# A nanobody against a toxin from Pseudomonadota, edit by edit

The target is a toxin from Pseudomonadota, possibly one domain of it.

Target, numbered from 1 along the chain shown: MGKYRLSKAAEHDLIGIALFGDEHFGIEQSNRYRDQLKQRFSMLAEHPLFYPAVDHIRPGYRRSVCGVHSIFYRIDGENVEIMRILKKQDPEKQL

Starting nanobody, numbered the same way: QVQLVESGGGSVQAGGSLRLSCAASGSSISDLSVGWFRQAPGKEREGVAALNASRGKIYYADSVKGRFTVSLDNAKNTVYLQMNSLKPEDTALYYCAAMRIVRSRSQRSRYSYYWGQGTQVTVSA

In silico complex, binder last:
């Protein structure tokens, strides 16, 4: 079974998502949304080719849209590294 | 080297069914993670369904969930995509792809990706 890990930047992104969600939607809904993201990370580790490459944005990166965020990840052997979790509408330059 | 050959494409009316096959050679399908993908004219290739054969984990895109089913025949070294209740928007060139993890003597795992040539599915209204 493949595993995933978060980059330091993606950890920070997820913390920001948690703080925003807790404040604006309440802890229960915020937790469900974060669980949705984590379920997607596990799915990406199991099926890393499922979502398209975005080499035009950053070589070696792939993008999976989950909820209102784009999950940017790369494949590292049998494992997946989650590089960033950015709002779908955010400029790709933040990579 | 792993080779994949798709078959089973064709033309059907909306509401009909087709079964696609992805026959593998060069490796046991039970050692592979296999995905079905499709590309409609003017659109990007998208994932449809995926199977990790060794763990029995299956994922479906939301647009096909409940209508499409992935199955495995180990004896024939083949993965199937059963497509029911077909809609015109399912019209596309369908591909299978597989990932094989190759362990090295340095203990760093590597992966190899293998794609079939595709089989056309056309669904008329």
């Amino acid at each position: 079974m493949g595993k995933y890990r978060l980059s330091k930047a993606a950890e920070h992104d997820l913390i920001g998502i948690a703080l925003f969600g807790d404040e604006h939607f309440g802890i229960e809904q915020s937790n469900r949304y974060r669980d949705q993201l984590k379920q997607r990370f596990s799915m990406l580790a199991e099926h890393p080719l499922f979502y398209p490459a975005v080499d035009h944005i950053r070589p070696g990166y792939r993008r999976s849209v989950c909820g209102v965020h784009s999950i940017f990840y790369r494949i590292d052997g049998e494992n997946v590294e989650i590089m960033r979790i950015l709002k779908k509408q955010d400029p790709e330059k933040q990579l | 080297q792993v080779q994949l050959v798709e078959s089973g494409g064709g033309s059907v009316q909306a509401g009909g069914s087709l079964r696609l096959s992805c026959a593998a050679s060069g490796s046991s399908i039970s050692d592979l993670s296999v995905g079905w993908f499709r590309q409609a004219p003017g659109k990007e290739r998208e994932g449809v369904a995926a199977l990790n054969a060794s763990r029995g984990k299956i994922y479906y895109a939301d647009s096909v969930k409940g209508r499409f089913t992935v199955s495995l025949d180990n004896a024939k070294n083949t993965v199937y995509l059963q497509m029911n209740s077909l809609k015109p928007e399912d019209t596309a060139l369908y591909y299978c792809a597989a990932m094989r993890i190759v362990r090295s003597r340095s203990q760093r795992s590597r992966y190899s990706y293998y794609w079939g040539q595709g089989t056309q599915v056309t669904v008329s209204a």

Everything that follows was computed, not measured: the complexes are predicted structures, and each verdict on binding comes from how well the predicted interface scored.

## CDR2, alongside Met43 and Glu46

The first design put isoleucine in place of Leu51 and arginine in place of Tyr59, both in the binder's CDR2. It strongly underperformed the reference, our running best, in silico. In the reference, Tyr59 lay against the target's Met43, while Leu51 had no lasting contact with the target. With both edits in, the model no longer settled on a trustworthy pose. Swapping an aromatic ring for a charged chain beside a greasy methionine may have hurt, but the two edits were not separated. The starting sequence remained the reference.

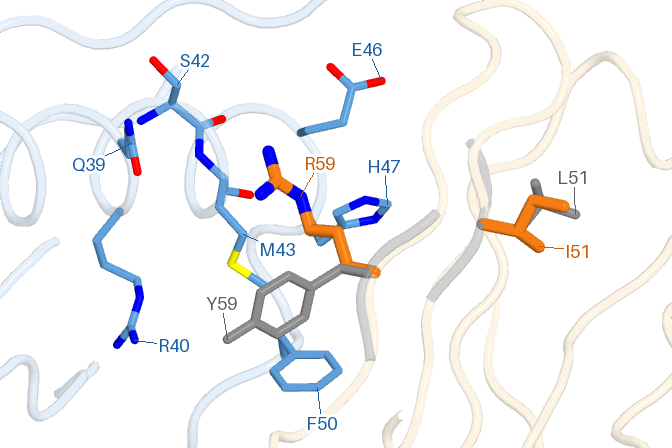
Close-up of arginine in place of Tyr59 and isoleucine in place of Leu51, laid onto the earlier pose, with the old side chains gray, the new ones orange and target residues blue, including Met43, Glu46, His47 and Phe50. Throughout, dashed lines are the polar contacts of just the one model drawn; the text follows the consensus of the predictions, so the two can differ.

Next came arginine in place of Asn52 in CDR2, together with isoleucine in place of Tyr113 in CDR3. Predicted binding was essentially unchanged, so neither edit was kept. Asn52 had hydrogen-bonded to the target's Glu46 and rested against it; Arg52 hydrogen-bonded to that residue's backbone instead. Ile113 still covered the target's Leu49, as the tyrosine had. The pose shifted, and the binder's Met99 now reached Leu49 too. Perhaps the result held level because both positions kept their partners.

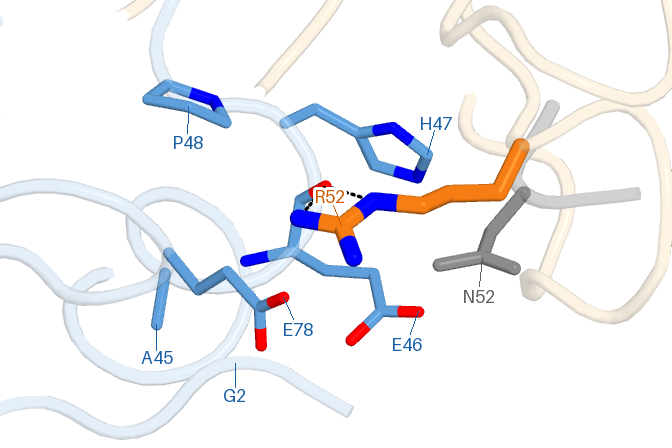
Close-up of arginine in place of Asn52, with Glu46, His47 and Pro48 among the target residues drawn.

The third design had phenylalanine in place of Leu51. It performed on a par with the reference, which stayed as it was. The larger ring only grazed the target's His47, where leucine had made no lasting contact. Elsewhere, the binder's Tyr111 picked up a hydrogen bond to the backbone of Ala45. A side chain with so little to touch probably has little to say about binding.

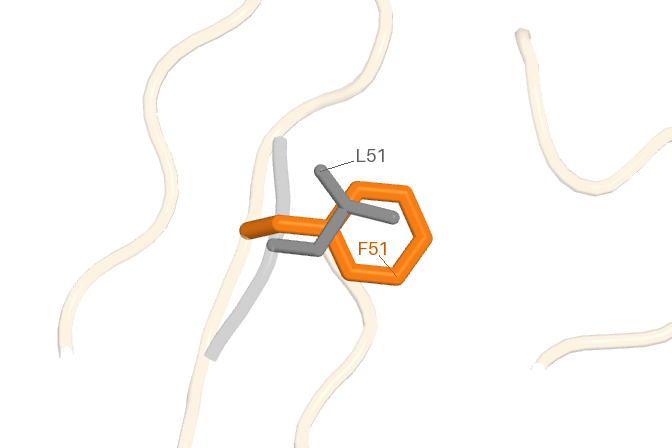
Close-up of phenylalanine in place of Leu51, with the old binder laid onto the new pose and no target residue close enough to be drawn.

## CDR3, over the strand and the Leu49 loop

The next edit was tryptophan in place of Tyr111, in CDR3. This design outperformed the reference in silico and became the new one, so Trp111 was carried forward. Tyr111 had rested against the target's Ile75 and Gly77. Trp111 lay against Glu46, Pro48 and Glu78, and hydrogen-bonded to the backbone of Glu78. Nearby, Ser109 formed a backbone-to-backbone hydrogen bond with Glu78, and Arg110 settled on Gly77. Contacts from Phe37 to Phe50 and from Asn52 to Glu46 were lost. The likeliest reason for the gain is tryptophan's larger aromatic surface.

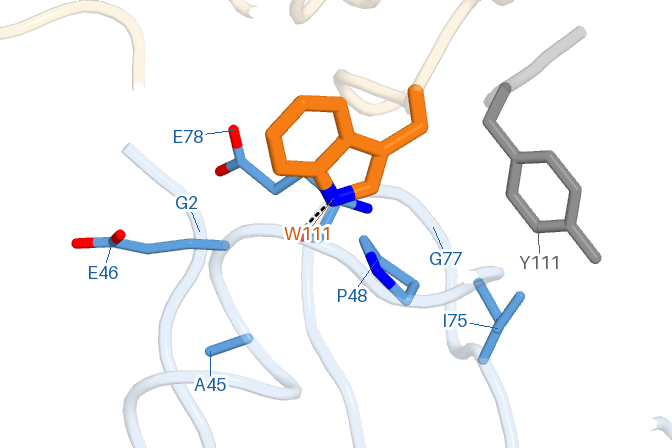
Close-up of tryptophan in place of Tyr111, with Glu46, Pro48, Ile75, Gly77 and Glu78 among the target residues drawn.

Then glutamate took the place of Tyr113, also in CDR3. The edit was predicted to impair binding, and it was dropped. Both side chains touched the target's Leu49, so the position kept its partner but changed its character: a negative charge is probably a poor match for a greasy leucine. The binder's Gly47 also lost its backbone hydrogen bond with Phe50, and Arg110 left Gly77, while Ser33 gained a hydrogen bond to His47.

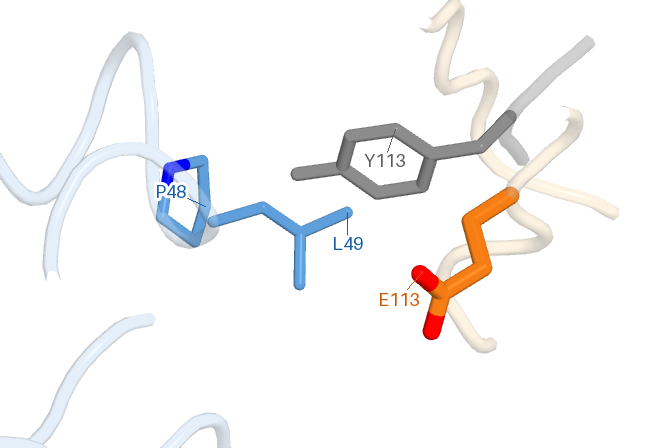
Close-up of glutamate in place of Tyr113, with the target's Pro48 and Leu49 drawn.

## CDR1, and the Leu49 loop again

For the next design we move to CDR1, with leucine in place of Val34. It was predicted to improve binding, and Leu34 joined Trp111 in the reference. Neither valine nor leucine touched the target here. The one listed gain was the binder's Glu44 coming to rest against Ala53, which hardly accounts for the result. Any benefit may come from within the binder, but the contacts can't show that.

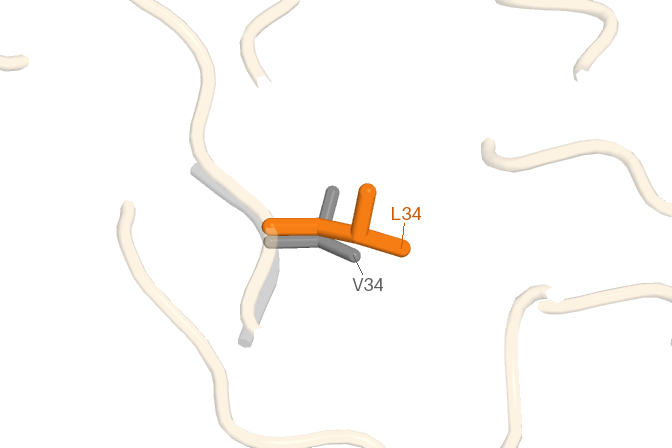
Close-up of leucine in place of Val34, with no target residue close enough to be drawn.

Position 113 returned with glutamine in place of Tyr113. This design fell far below the reference in silico, and the tyrosine stayed. In the reference, Tyr113 covered the target's Leu49 and hydrogen-bonded to its backbone. Gln113 still touched Leu49 but lost that bond. New contacts to His47 and Phe50 from elsewhere in the binder did not make up for it. A polar chain without a ring probably covers leucine less well.

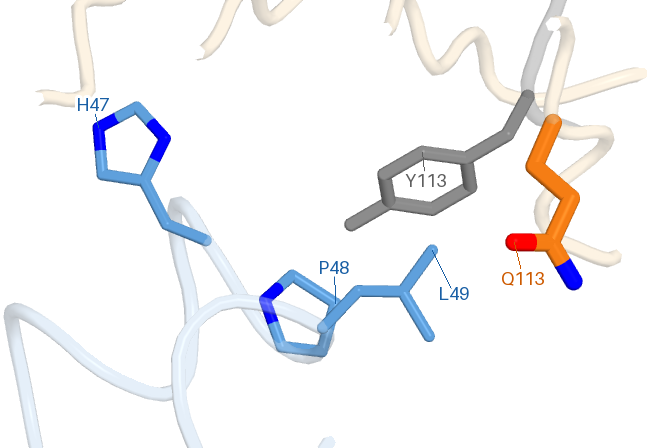
Close-up of glutamine in place of Tyr113, with the target's His47, Pro48 and Leu49 drawn.

## CDR3 at Glu78, and its neighbors

Two CDR3 edits came together next: valine in place of Ile101 and threonine in place of Ser109. The pair was predicted to impair binding severely, so the reference stood. Ile101 had rested against the target's Met1 and Glu78; Val101 kept no lasting contact. Thr109 still touched Glu78 but without the serine's backbone hydrogen bond. Arg108 also lost its salt bridge with Asp76, and Arg110 its contact with Gly77. This whole stretch of CDR3 seems to have loosened, though the design can't say which edit was responsible.

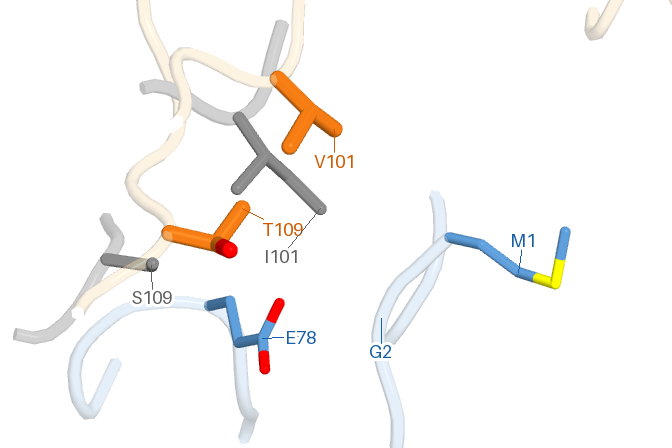
Close-up of threonine in place of Ser109 and valine in place of Ile101, with the target's Met1, Gly2 and Glu78 drawn.

The following design combined phenylalanine in place of Leu51 with glutamine in place of Tyr113. It underperformed in silico, though less severely than glutamine alone had against this same reference. Phe51 grazed His47 just as leucine did. Gln113 again touched Leu49 without the hydrogen bond to its backbone. The glutamine's polarity remains the plausible weak point, and neither edit was kept.

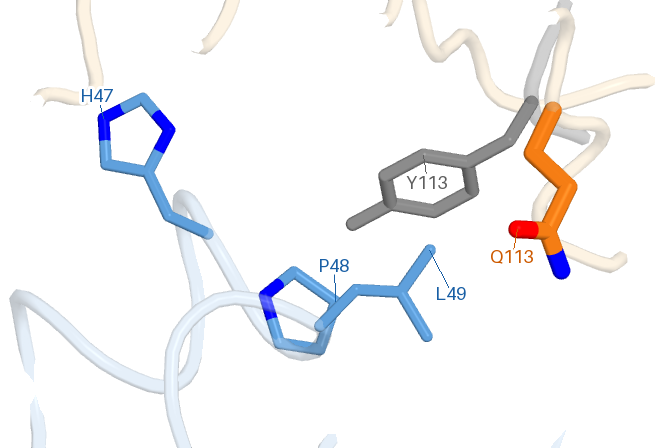
Close-up of glutamine in place of Tyr113, from the design that also carried phenylalanine at position 51, with the target's His47, Pro48 and Leu49 drawn.

Tryptophan in place of Tyr59 came next, in CDR2. It made no clear difference to predicted binding, and Tyr59 stayed. Tyrosine had touched the target's Met43, Phe50 and Tyr51, with a hydrogen bond to Tyr51. Tryptophan kept that bond, held on to Met43 and Phe50, and added Arg40. One aromatic residue seems able to stand in for the other here.

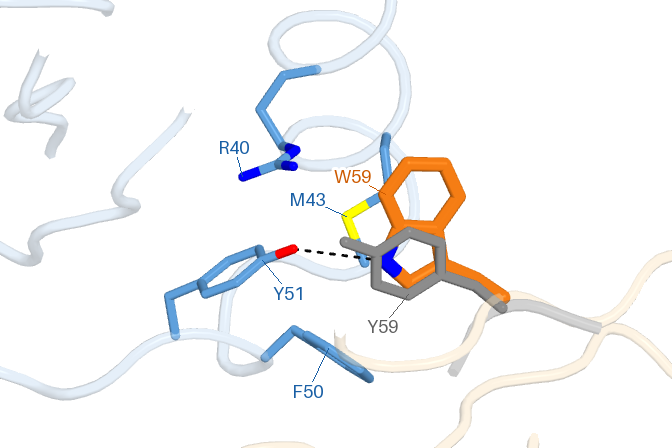
Close-up of tryptophan in place of Tyr59, with the target's Arg40, Met43, Phe50 and Tyr51 drawn.

Then lysine replaced Tyr113. This edit, too, was predicted to impair binding, and the reference was unchanged. Lys113 kept both the contact with Leu49 and the hydrogen bond to its backbone, so losing that bond can't be the explanation. More likely, a charged, flexible chain is a poor substitute for a ring against leucine. The binder's Gly47 again lost its backbone hydrogen bond with Phe50.

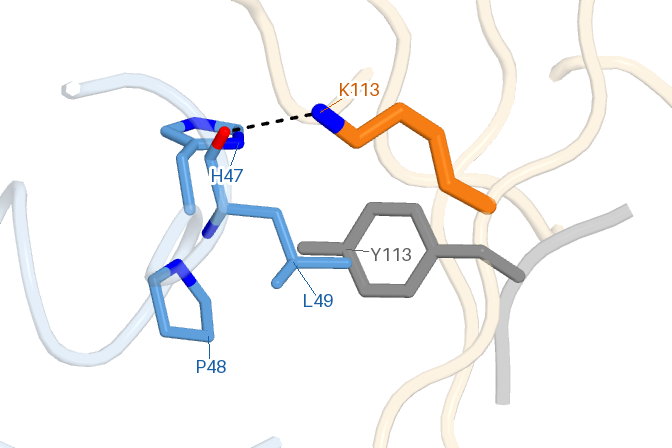
Close-up of lysine in place of Tyr113, with the target's His47, Pro48 and Leu49 drawn.

Back at position 101, phenylalanine replaced Ile101. The design underperformed the reference in silico, and isoleucine was retained. Ile101 had sat against the target's Met1 and Glu78; Phe101 kept Glu78, reached Gly77 and gave up Met1. The bulkier ring may simply not fit where isoleucine did. Gly47's backbone hydrogen bond with Phe50 was lost here as well.

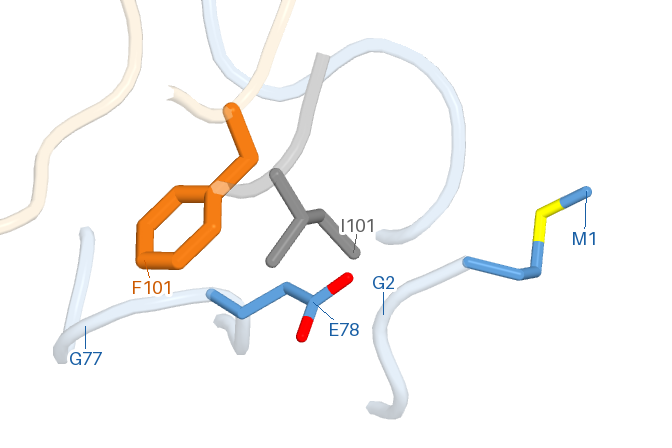
Close-up of phenylalanine in place of Ile101, with the target's Met1, Gly2, Gly77 and Glu78 drawn.

## Across the three loops

The next design paired tyrosine in place of Leu32, in CDR1, with isoleucine in place of Val102, in CDR3. It outperformed the reference in silico, and both edits were carried forward. None of the side chains involved, old or new, had a lasting contact with the target. The listed change was at Tyr59, which left Phe50 and Tyr51 and moved onto His47. That doesn't explain the gain, and the two edits were never tested apart.

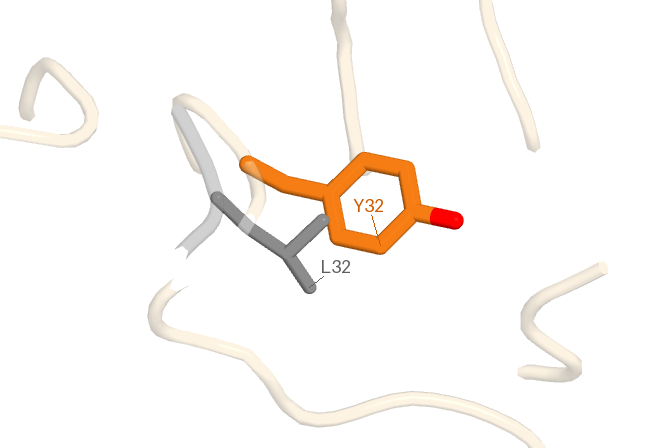
Close-up of tyrosine in place of Leu32, with no target residue close enough to be drawn.

Against this new reference, tryptophan in place of Tyr59 was tried again. Predicted binding once more stayed level, and tyrosine was kept. Tyr59 now rested against Met43 and His47; Trp59 touched Arg40, Met43 and Phe50 and hydrogen-bonded to Tyr51. Met43 was the partner common to both, and either aromatic residue appears to suit it.

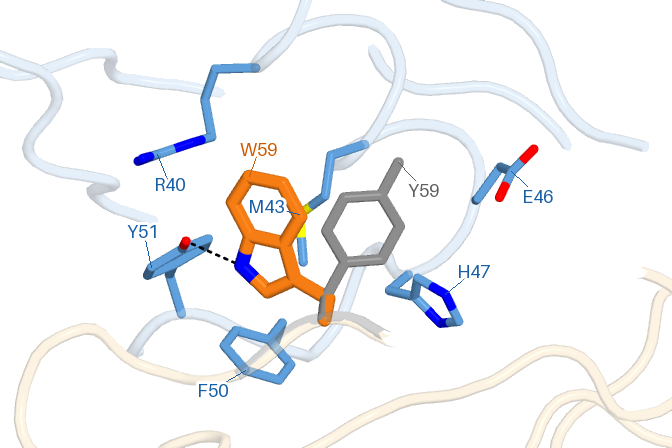
Close-up of tryptophan in place of Tyr59 in the later reference, with Arg40, Met43, His47, Phe50 and Tyr51 among the target residues drawn.

Valine in place of Ile101 was then tested by itself. It matched the reference in silico and was not adopted. The smaller side chain lost Met1 but kept Glu78, which may have been enough. This casts some suspicion on threonine at 109 in the earlier pair, though the reference had changed in between.

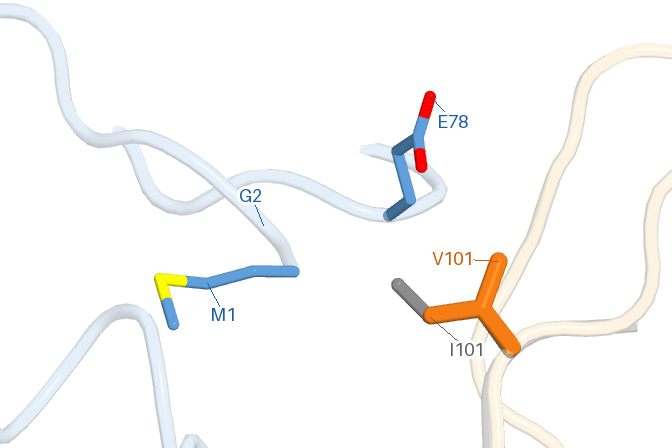
Close-up of valine in place of Ile101, with the target's Met1, Gly2 and Glu78 drawn.

Another pair followed: asparagine in place of Leu51 and asparagine in place of Arg110. Together they were predicted to impair binding, and both were set aside. Position 51 only grazed His47 before and after. Arg110 had lain against the target's Gly77, whereas Asn110 made only slight contact with Gly77 and Glu78. The shorter side chain at 110 may be to blame, but the pair was not split.

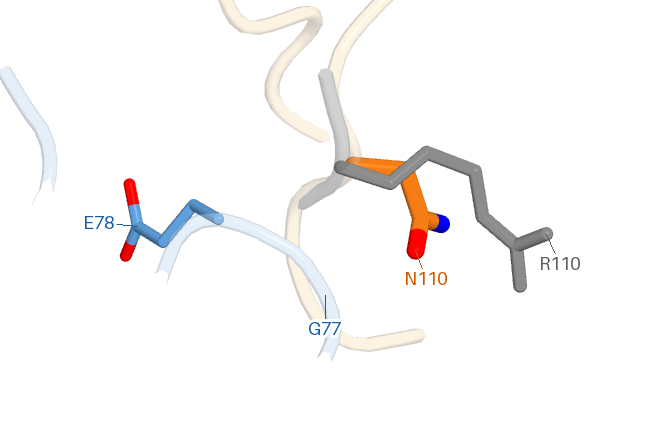
Close-up of asparagine in place of Arg110, with the target's Gly77 and Glu78 drawn.

In the last design, threonine replaced Arg55 in CDR2. The edit left predicted binding about where it was, and the reference stood. Arg55 had formed a salt bridge with Glu46 in the starting design, but in this reference it had no lasting contact with the target, and neither did threonine. With no contact to lose, a flat result is unsurprising.

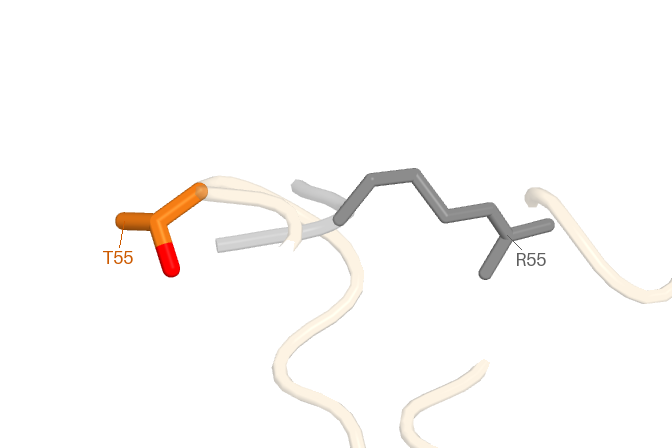
Close-up of threonine in place of Arg55, with the old binder laid onto the new pose and no target residue close enough to be drawn.

The overall best was therefore the design carrying Tyr32, Leu34, Ile102 and Trp111, which strongly outperformed the starting nanobody in silico.

Final nanobody: QVQLVESGGGSVQAGGSLRLSCAASGSSISDYSLGWFRQAPGKEREGVAALNASRGKIYYADSVKGRFTVSLDNAKNTVYLQMNSLKPEDTALYYCAAMRIIRSRSQRSRWSYYWGQGTQVTVSA

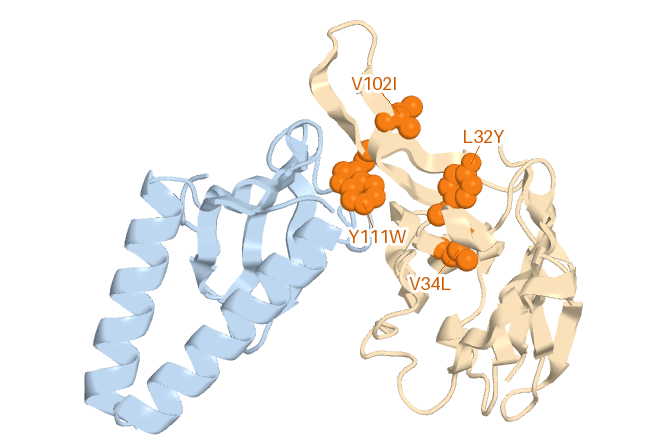
The whole final complex, with the target pale blue, the binder pale orange and the side chains that differ from the start shown as orange spheres.

## What this target wants from a binder

The predictions favor a broad aromatic residue at 111, where tryptophan reached Glu46, Pro48 and Glu78. At 113, over Leu49, they favor tyrosine. Glutamate, glutamine and lysine all did worse there despite touching the same leucine, so polar or charged replacements are best avoided. Isoleucine held level, but only alongside another edit and in a shifted pose.

At 59, beside Met43, keep an aromatic: tyrosine and tryptophan scored alike, while arginine appeared only in a failed pair. At 101, near Glu78, a branched aliphatic side chain is favored over phenylalanine. Keeping Ser109 and Arg110 looks prudent, though each was changed only in company. Arg108, with its predicted salt bridge to Asp76, was never edited, so its worth is untested.

Positions 51 and 55 seem to matter less: phenylalanine at 51 and threonine at 55 changed little. Finally, residues that never touch the target still deserve attention. Leu34 was predicted to help by itself, and Tyr32 with Ile102 as a pair, for reasons the contacts don't reveal.